# Designing a nanobody against L-rhamnose 1-epimerase

The target is a bacterial L-rhamnose 1-epimerase.

Target sequence: MANIQRFGSVSKVKPEKLEYYKKLHANPWPQINSMIKECNIQNYSIYYNDGYLFTYFEYIGNDYEADMAKMASDPETQRWWAECIPCLNPLSDDGPWLNMERVYRLD

Starting nanobody, numbered sequentially along the chain: QWQLVESGGGLVQAGGSLRLSCTASGFDLGDFDIGWYRQTAGNEREWVAFIFPIGYTKYADSVKGRFTISRDNAKNTVYLQMNSLKPEDTAVYYCAAYDARYYFDGSMKVYWGQGTPVTVSS

The predicted pose of the binder on its target:
């Protein structure tokens, strides 16, 4: 039986960076998409409303820490994050994204 | 215990230079994405520059060509060389270390220094 971990997160985007952020994600670099899939992430979506960004993704791998370490060490991913992180206006100083508690799920 | 300490700030005349340092203790900066930020009173922190483990760097448009970020892993230190300083560069400068392993899931820790003030007089 597949073990699916599901993640929901929230942040904000800087108003002056919103169009650039959308442009980046409308045509992501191909290596970024490949690395995300290689790291066992699926159904990854980013939604925008009124300054807020919401993400959802699923992790279907067996070793989350190892997959995330692989992604973090990838040179193209590091360049991609250099473009994305400055666009964000995070809700706290603890990181770019804030995890949300899941309060409902239906198969 | 994990710490970041900035140093090298001070008062400088417009057109001058300063080099800021950000030194870590308790962890290896070489494994982290390192950023410099700055903040003026009443405003949100503004991103200035990043350096990544592979040595890739990125700068805000407002500082391109004037500021250079670099790393000395043997000293566990990241530098921000600031040249051709302008009065609008006046701010408290912070370094931040990002544990990018958790970028996607909202548990990414960012470690902040206490800041080093820079004043650029006209």
């Amino acid at each position: 039986m597949a073990n699916i971990q599901r993640f929901g997160s929230v942040s904000k985007v800087k108003p002056e960076k919103l169009e650039y952020y959308k442009k980046l994600h409308a045509n992501p670099w191909p290596q970024i998409n490949s690395m995300i899939k290689e790291c066992n992430i699926q159904n990854y979506s980013i939604y925008y409303n009124d300054g807020y960004l919401f993400t959802y993704f699923e992790y279907i791998g067996n070793d989350y820490e190892a997959d995330m370490a692989k992604m973090a060490s990838d040179p193209e991913t590091q360049r991609w994050w250099a473009e994305c992180i400055p666009c964000l206006n995070p809700l706290s100083d603890d990181g770019p994204w804030l995890n949300m508690e899941r309060v409902y799920r239906l198969d | 215990q994990w710490q970041l300490v900035e140093s090298g700030g001070g008062l400088v005349q417009a057109g001058g230079s300063l080099r800021l340092s950000c030194t870590a203790s308790g962890f290896d900066l070489g494994d982290f994405d390192i950023g410099w930020y700055r903040q003026t009173a009443g405003n949100e922190r503004e991103w200035v520059a990043f350096i990544f483990p592979i040595g890739y760097t990125k700068y805000a448009d407002s500082v391109k060509g004037r500021f250079t970020i670099s790393r000395d892993n043997a000293k566990n230190t990241v530098y921000l060389q600031m040249n051709s300083l302008k009065p609008e560069d006046t701010a408290v400068y912070y370094c931040a270390a990002y544990d990018a392993r958790y970028y996607f899931d909202g548990s990414m820790k960012v470690y902040w220094g206490q800041g080093t003030p820079v004043t650029v007089s006209s």

All structures and binding effects described here are computed predictions, not measurements.

## CDR3 and CDR2 contacts

The first candidate is Gly106→Ala in the nanobody's CDR3, where glycine only grazes target Ser9, Trp97, Leu98 and Asn99. It ranks level with the starting design, which remains the baseline. Alanine rests against target Leu98 and its backbone hydrogen-bonds to Asn99. Binder Arg101 gains a salt bridge to target Glu65, but binder Asp105 loses target Phe7 and Tyr64, so gains and losses may cancel.

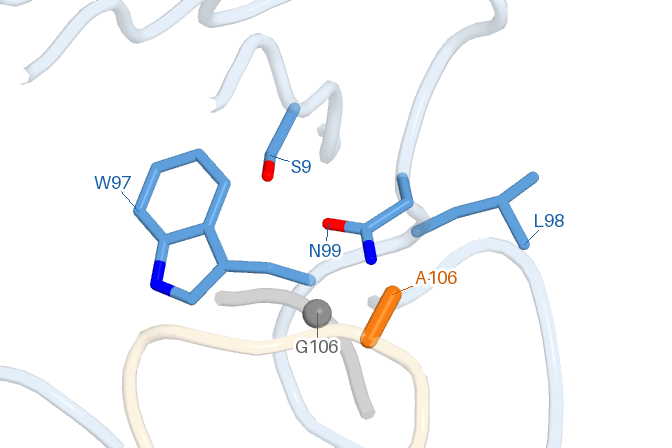
Gly106→Ala, with the old residue gray, the new one orange and target Ser9, Trp97, Leu98 and Asn99 blue. In every panel, a dashed line is a polar contact in that particular model; the text counts only contacts that most of the models share.

In CDR2, Tyr56→Asp replaces a ring lying against target Arg79. The predicted effect is negative. The variant cannot be placed reliably, but an acid near that arginine is apparently no substitute for packing surface.

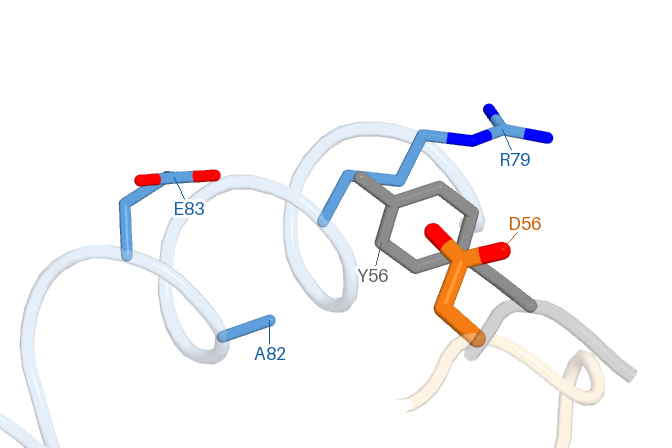
Tyr56→Asp beside target Arg79, Ala82 and Glu83.

Phe50→Val shortens a CDR2 side chain touching target Ile85 and Pro86. This candidate scores below the baseline. Its binding geometry is uncertain; valine may be too short to cover this hydrophobic patch.

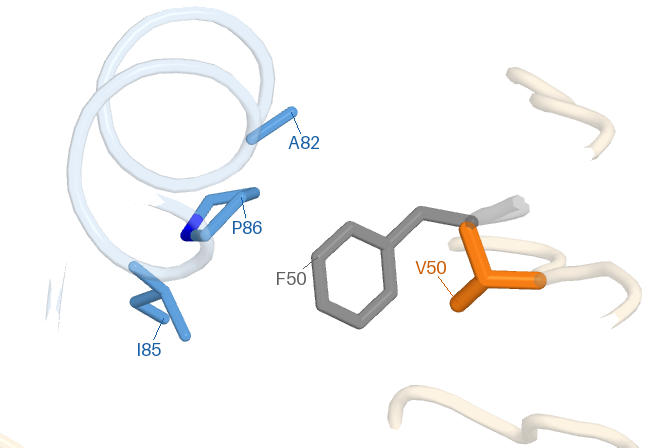
Phe50→Val with target Ala82, Ile85 and Pro86.

## The target loop around Asp94

Val110→Ala trims a CDR3 residue that contacts target Asp94 and Gly95 and shares a main-chain hydrogen bond with Asp94. The swap is predicted to stabilize the complex and is carried forward. Alanine keeps that bond and adds another from its backbone to Asp94. Among other shifts, binder Gly106 pairs backbones with target Asn99, while binder Glu44 loses its bond to target Asn89. The smaller side chain probably lets CDR3 settle more comfortably.

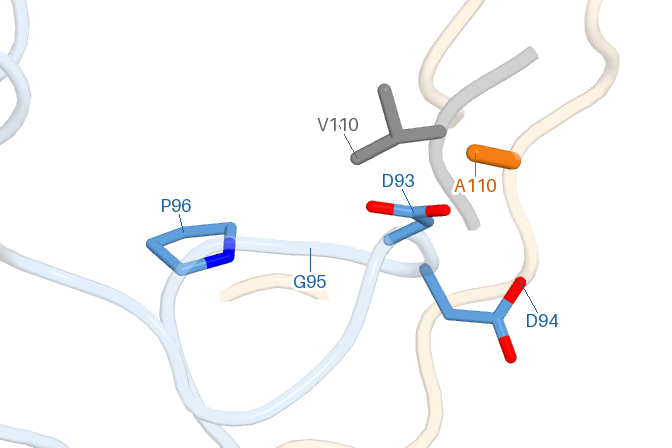
Val110→Ala against target Asp93, Asp94, Gly95 and Pro96.

Ala110→Ser adds a hydroxyl to that alanine, held by its backbone to target Asp94. It ranks worse. Serine hydrogen-bonds to target Asp94 and the Asp93 backbone, but the main-chain pairing disappears. The new bonds may not repay that loss and the cost of desolvating a hydroxyl.

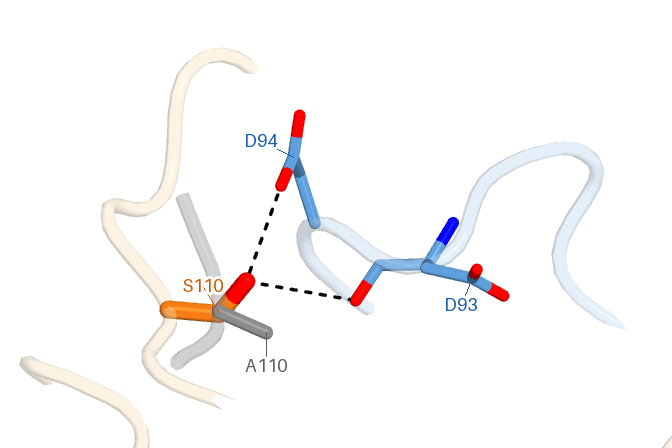
Ala110→Ser beside target Asp93 and Asp94.

Tyr98→Ala removes a CDR3 ring lying on target Asp94 and Gly95. The predicted effect is neutral, and tyrosine stays. Alanine makes no lasting contact, though binder Met108 now reaches target Asp94 and binder Phe50 reaches target Pro86. Either the ring contributes little or such adjustments compensate.

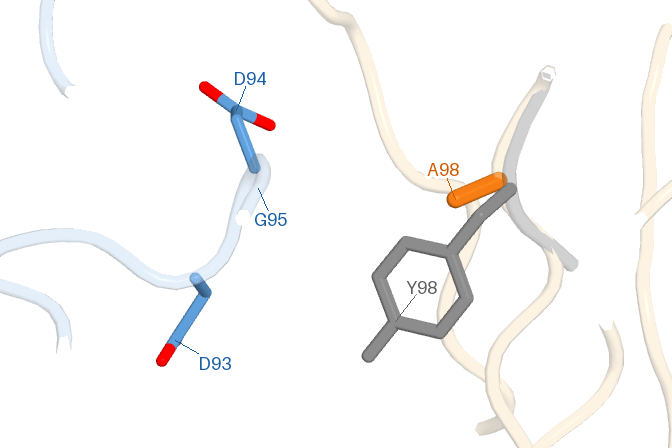
Tyr98→Ala near target Asp93, Asp94 and Gly95.

## The hydrophobic pocket and the helices

Phe104→Leu changes the CDR3 residue lodged among target Ile36, Ile41, Tyr44, Phe57 and Met71. It ranks better and becomes the baseline. Leucine keeps Tyr44, Phe57 and Met71 but not the isoleucines, and binder Tyr56 gains a hydrogen bond to target Glu83. The pocket contacts alone do not explain the gain; a smaller, flexible side chain may fit with less strain.

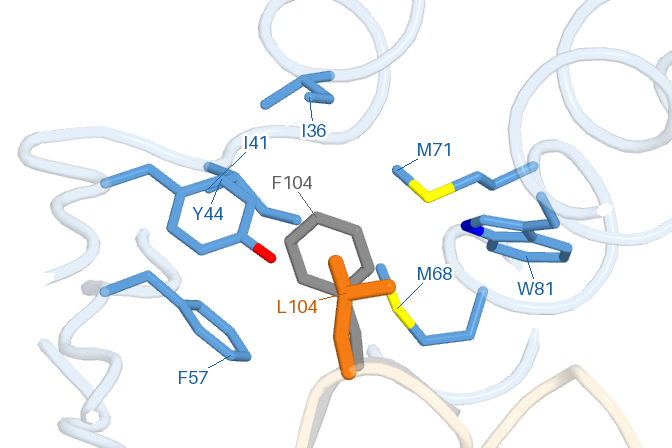
Phe104→Leu among target Ile36, Ile41, Tyr44, Phe57 and Met71.

Tyr56→Trp enlarges the ring that now touches target Arg79 and Ala82 and bonds to Glu83. The predicted effect is strongly negative. Tryptophan retains the packing partners but loses the hydrogen bond, and its bulk probably sits poorly against the helix.

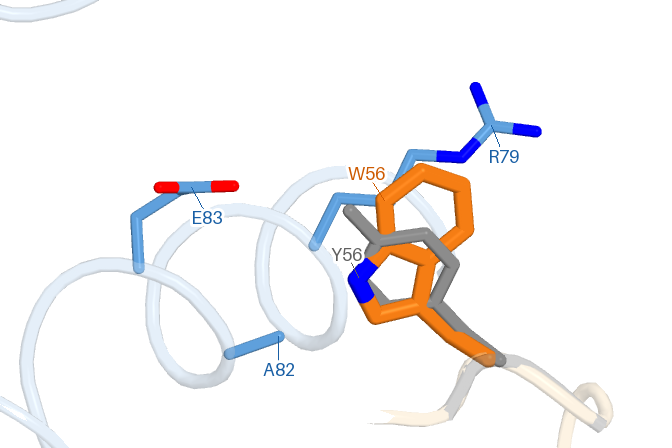
Tyr56→Trp alongside target Arg79, Ala82 and Glu83.

Nearby in CDR2, Phe52→Trp enlarges a ring seated against target Gln78, Trp81 and Ala82. This candidate scores far below the baseline. No dependable model of its complex emerges, so crowding by the indole is only a plausible explanation.

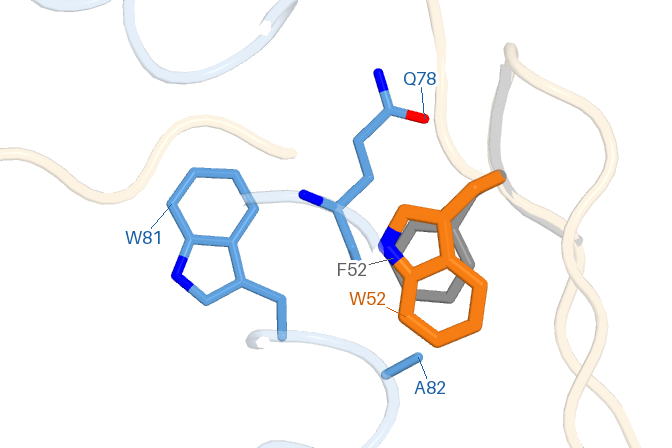
Phe52→Trp overlaid on the earlier design's pose, with target Gln78, Trp81 and Ala82.

Phe52→Tyr + Tyr98→Asn alters that same ring together with the one on target Asp94 and Gly95. The pair is predicted to destabilize the complex greatly. Binder Tyr52 keeps only target Ala82, and binder Asn98 has no stable partner. Since alanine is tolerated at 98, suspicion falls on the new hydroxyl at 52, though neither swap is isolated.

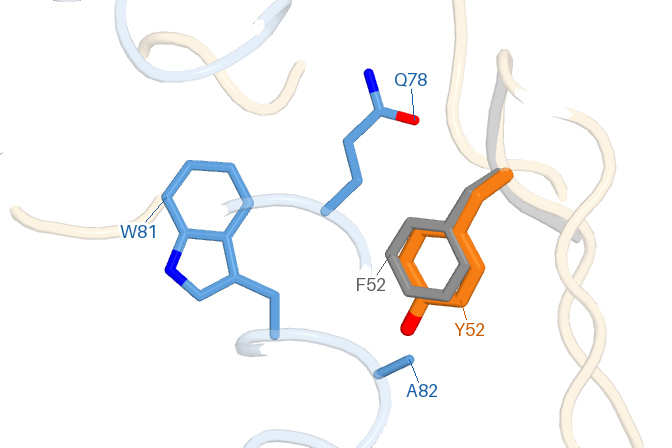
Phe52→Tyr with target Gln78, Trp81 and Ala82.

Arg101→His replaces a CDR3 arginine that forms a salt bridge with target Glu65 and lies along Met68 and Ala69. It ranks far worse. Histidine touches only Ala69, presumably because it is too short and too weakly charged to do arginine's job.

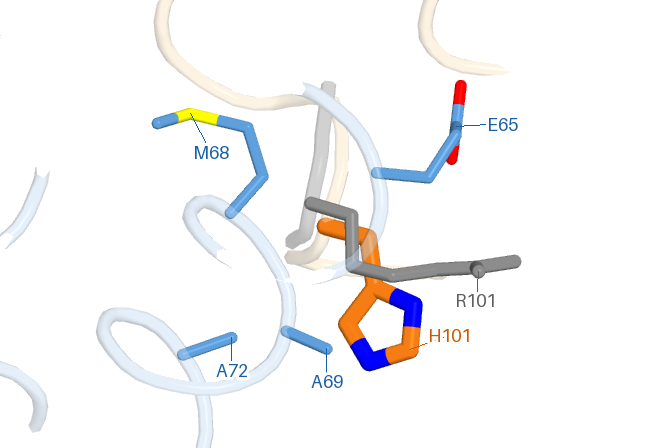
Arg101→His facing target Glu65, Met68, Ala69 and Ala72.

## The Arg79 helix and the loop through Asn99

Tyr56→Leu + Ser107→Leu replaces the tyrosine at target Arg79, Ala82 and Glu83, along with a CDR3 serine lacking any steady partner. The predicted effect is positive, and both swaps are kept. Binder Leu56 still meets target Arg79 and Ala82 without the Glu83 bond, which therefore seems dispensable. Binder Leu107 reaches target Asn99. Either leucine, or both, could account for the gain.

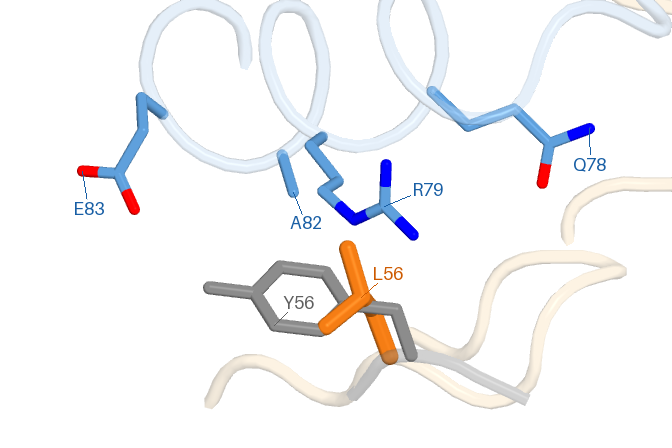
Tyr56→Leu beside target Gln78, Arg79, Ala82 and Glu83.

In Tyr103→Lys + Gly106→Pro, the outgoing CDR3 tyrosine contacts target Trp81, Ile85 and Pro96, and the glycine pairs backbones with target Asn99. The candidate scores far below the baseline and has no trustworthy binding geometry. Lysine would bring charge to a hydrophobic surface, while proline restricts the backbone and lacks an amide hydrogen; either could be responsible.

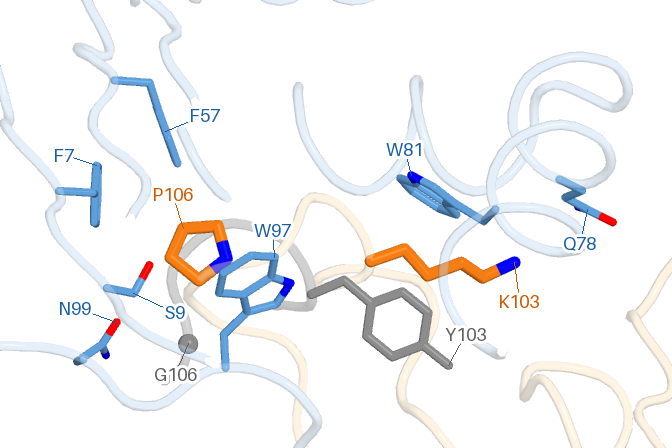
Tyr103→Lys + Gly106→Pro with target residues including Phe57, Trp81, Trp97 and Asn99.

Met108→Gly removes a CDR3 side chain resting on target Asp94. It is predicted to stabilize the complex and joins the baseline. Glycine hardly reaches Asp94, and no new contact explains the result. Perhaps the loop benefits from backbone freedom, or from losing a greasy group beside an acid.

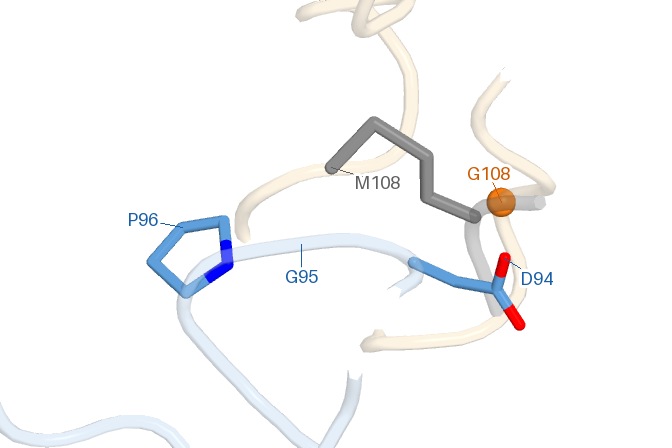
Met108→Gly near target Asp94, Gly95 and Pro96.

Tyr98→Arg puts a positive charge in place of the ring on target Asp94 and Gly95. It ranks worse. Arginine hydrogen-bonds to the target Asp93 backbone but forms no salt bridge, so its charge may be poorly compensated despite the nearby acids.

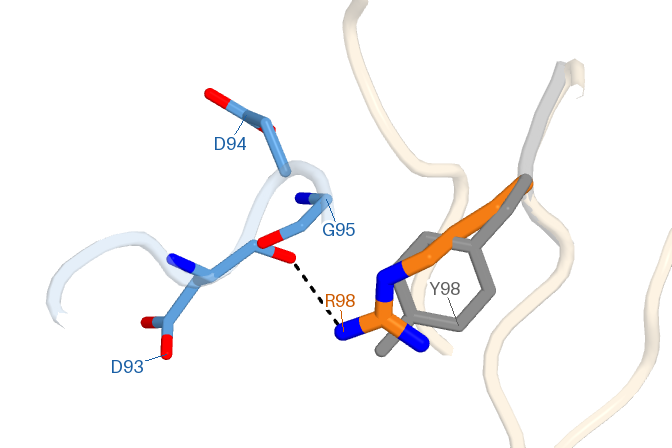
Tyr98→Arg beside target Asp93, Asp94 and Gly95.

Leu107→Arg changes a residue that now touches target Phe7 and Asn99. The ranking is essentially unchanged, and leucine stays. Arginine meets the same partners, suggesting that its aliphatic stem can stand in for leucine.

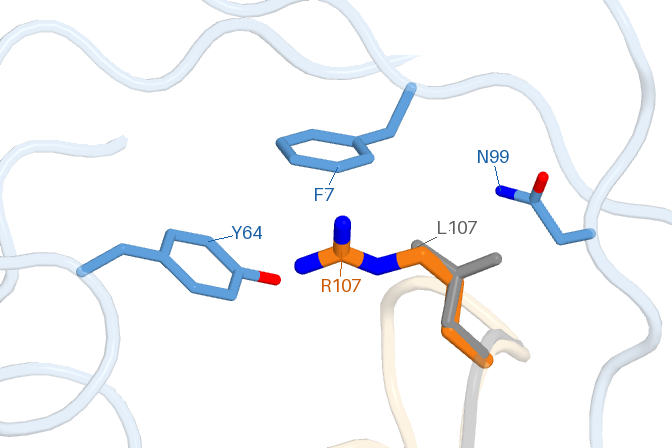
Leu107→Arg with target Phe7, Tyr64 and Asn99.

## Around target Gln78

Phe52→Tyr + Ala110→Tyr changes the ring on target Gln78, Trp81 and Ala82 and the alanine bonded to target Asp94. The predicted effect is strongly negative. Binder Tyr52 again keeps only target Ala82. Binder Tyr110 spreads over target Asp94, Gly95 and Pro96, apparently displacing binder Tyr98, and binder Arg101 loses its salt bridge. Extra bulk at either site could be the cause.

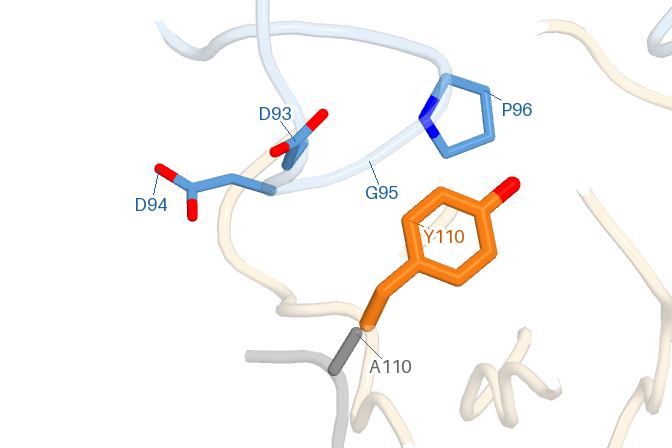
Ala110→Tyr against target Asp93, Asp94, Gly95 and Pro96.

Ile54→Asn makes a CDR2 position polar where isoleucine contacts target Pro75 and Gln78 and bonds to Gln78 through its backbone. It ranks far worse. Asparagine holds no steady contact, and binder Pro53, Leu56 and Leu104 lose target Gln78, Ala82 and Trp81, respectively. The isoleucine seems to help seat the nanobody along this helix.

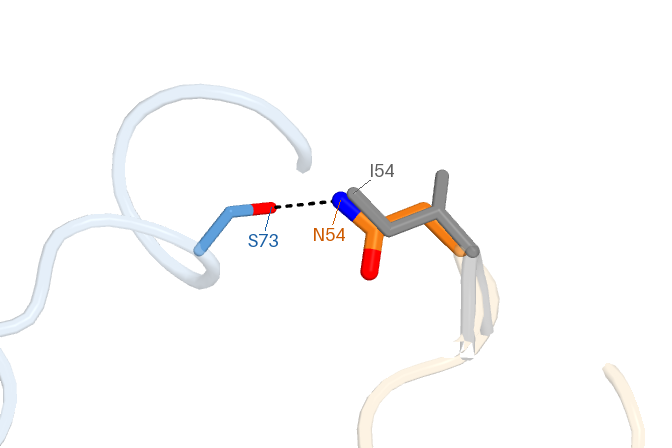
Ile54→Asn near target Ser73, with the old binder overlaid on the new pose.

Ile54→Trp + Tyr98→His replaces the isoleucine on target Pro75 and Gln78 and the tyrosine on target Asp94 and Gly95. The pair is predicted to destabilize the complex severely. The model settles on no reliable arrangement. Tryptophan may be too large here, but its effect cannot be separated from histidine's.

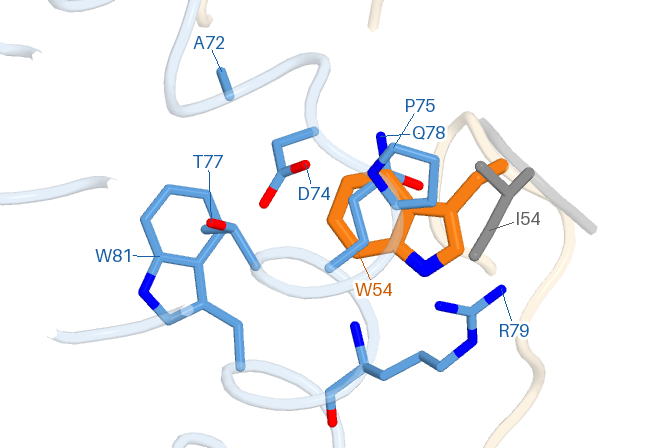
Ile54→Trp overlaid on the earlier design's pose, with target residues including Pro75, Gln78 and Trp81.

## The interface as a whole

The best design carries Tyr56→Leu + Phe104→Leu + Ser107→Leu + Met108→Gly + Val110→Ala. It ranks far better than the start, and its interface is predicted with confidence.

Final nanobody: QWQLVESGGGLVQAGGSLRLSCTASGFDLGDFDIGWYRQTAGNEREWVAFIFPIGLTKYADSVKGRFTISRDNAKNTVYLQMNSLKPEDTAVYYCAAYDARYYLDGLGKAYWGQGTPVTVSS

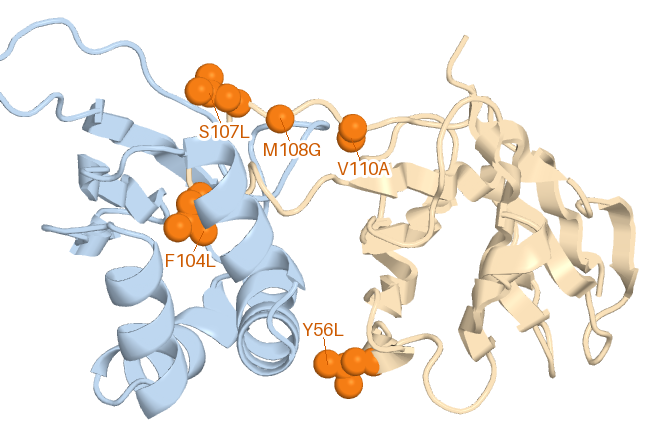
The final complex, with the target pale blue, the binder pale orange and side chains that differ from the start as orange spheres.

In CDR3, the predictions favor leucine over phenylalanine at 104, in the pocket lined by target Tyr44, Phe57, Met71 and Trp81. Beside it, they favor keeping binder Arg101 for target Glu65, and probably binder Tyr103 for target Trp81, Ile85 and Pro96. Along the target's Asp94 to Asn99 loop, they prefer small binder residues: alanine at 110, bonded through its backbone, and glycine at 108. Binder position 106 accepts glycine or alanine, and 107 leucine or arginine.

In CDR2, the predictions favor closely fitted hydrophobic side chains facing the target's Pro75 to Pro86 stretch: phenylalanine at 50 and 52, isoleucine at 54 and, judging from a paired swap, leucine at 56. They argue against tryptophan at 52 or 56, small polar residues at 54 or 110, and charges such as binder Asp56 or Arg98, even where an opposite charge lies nearby on the target.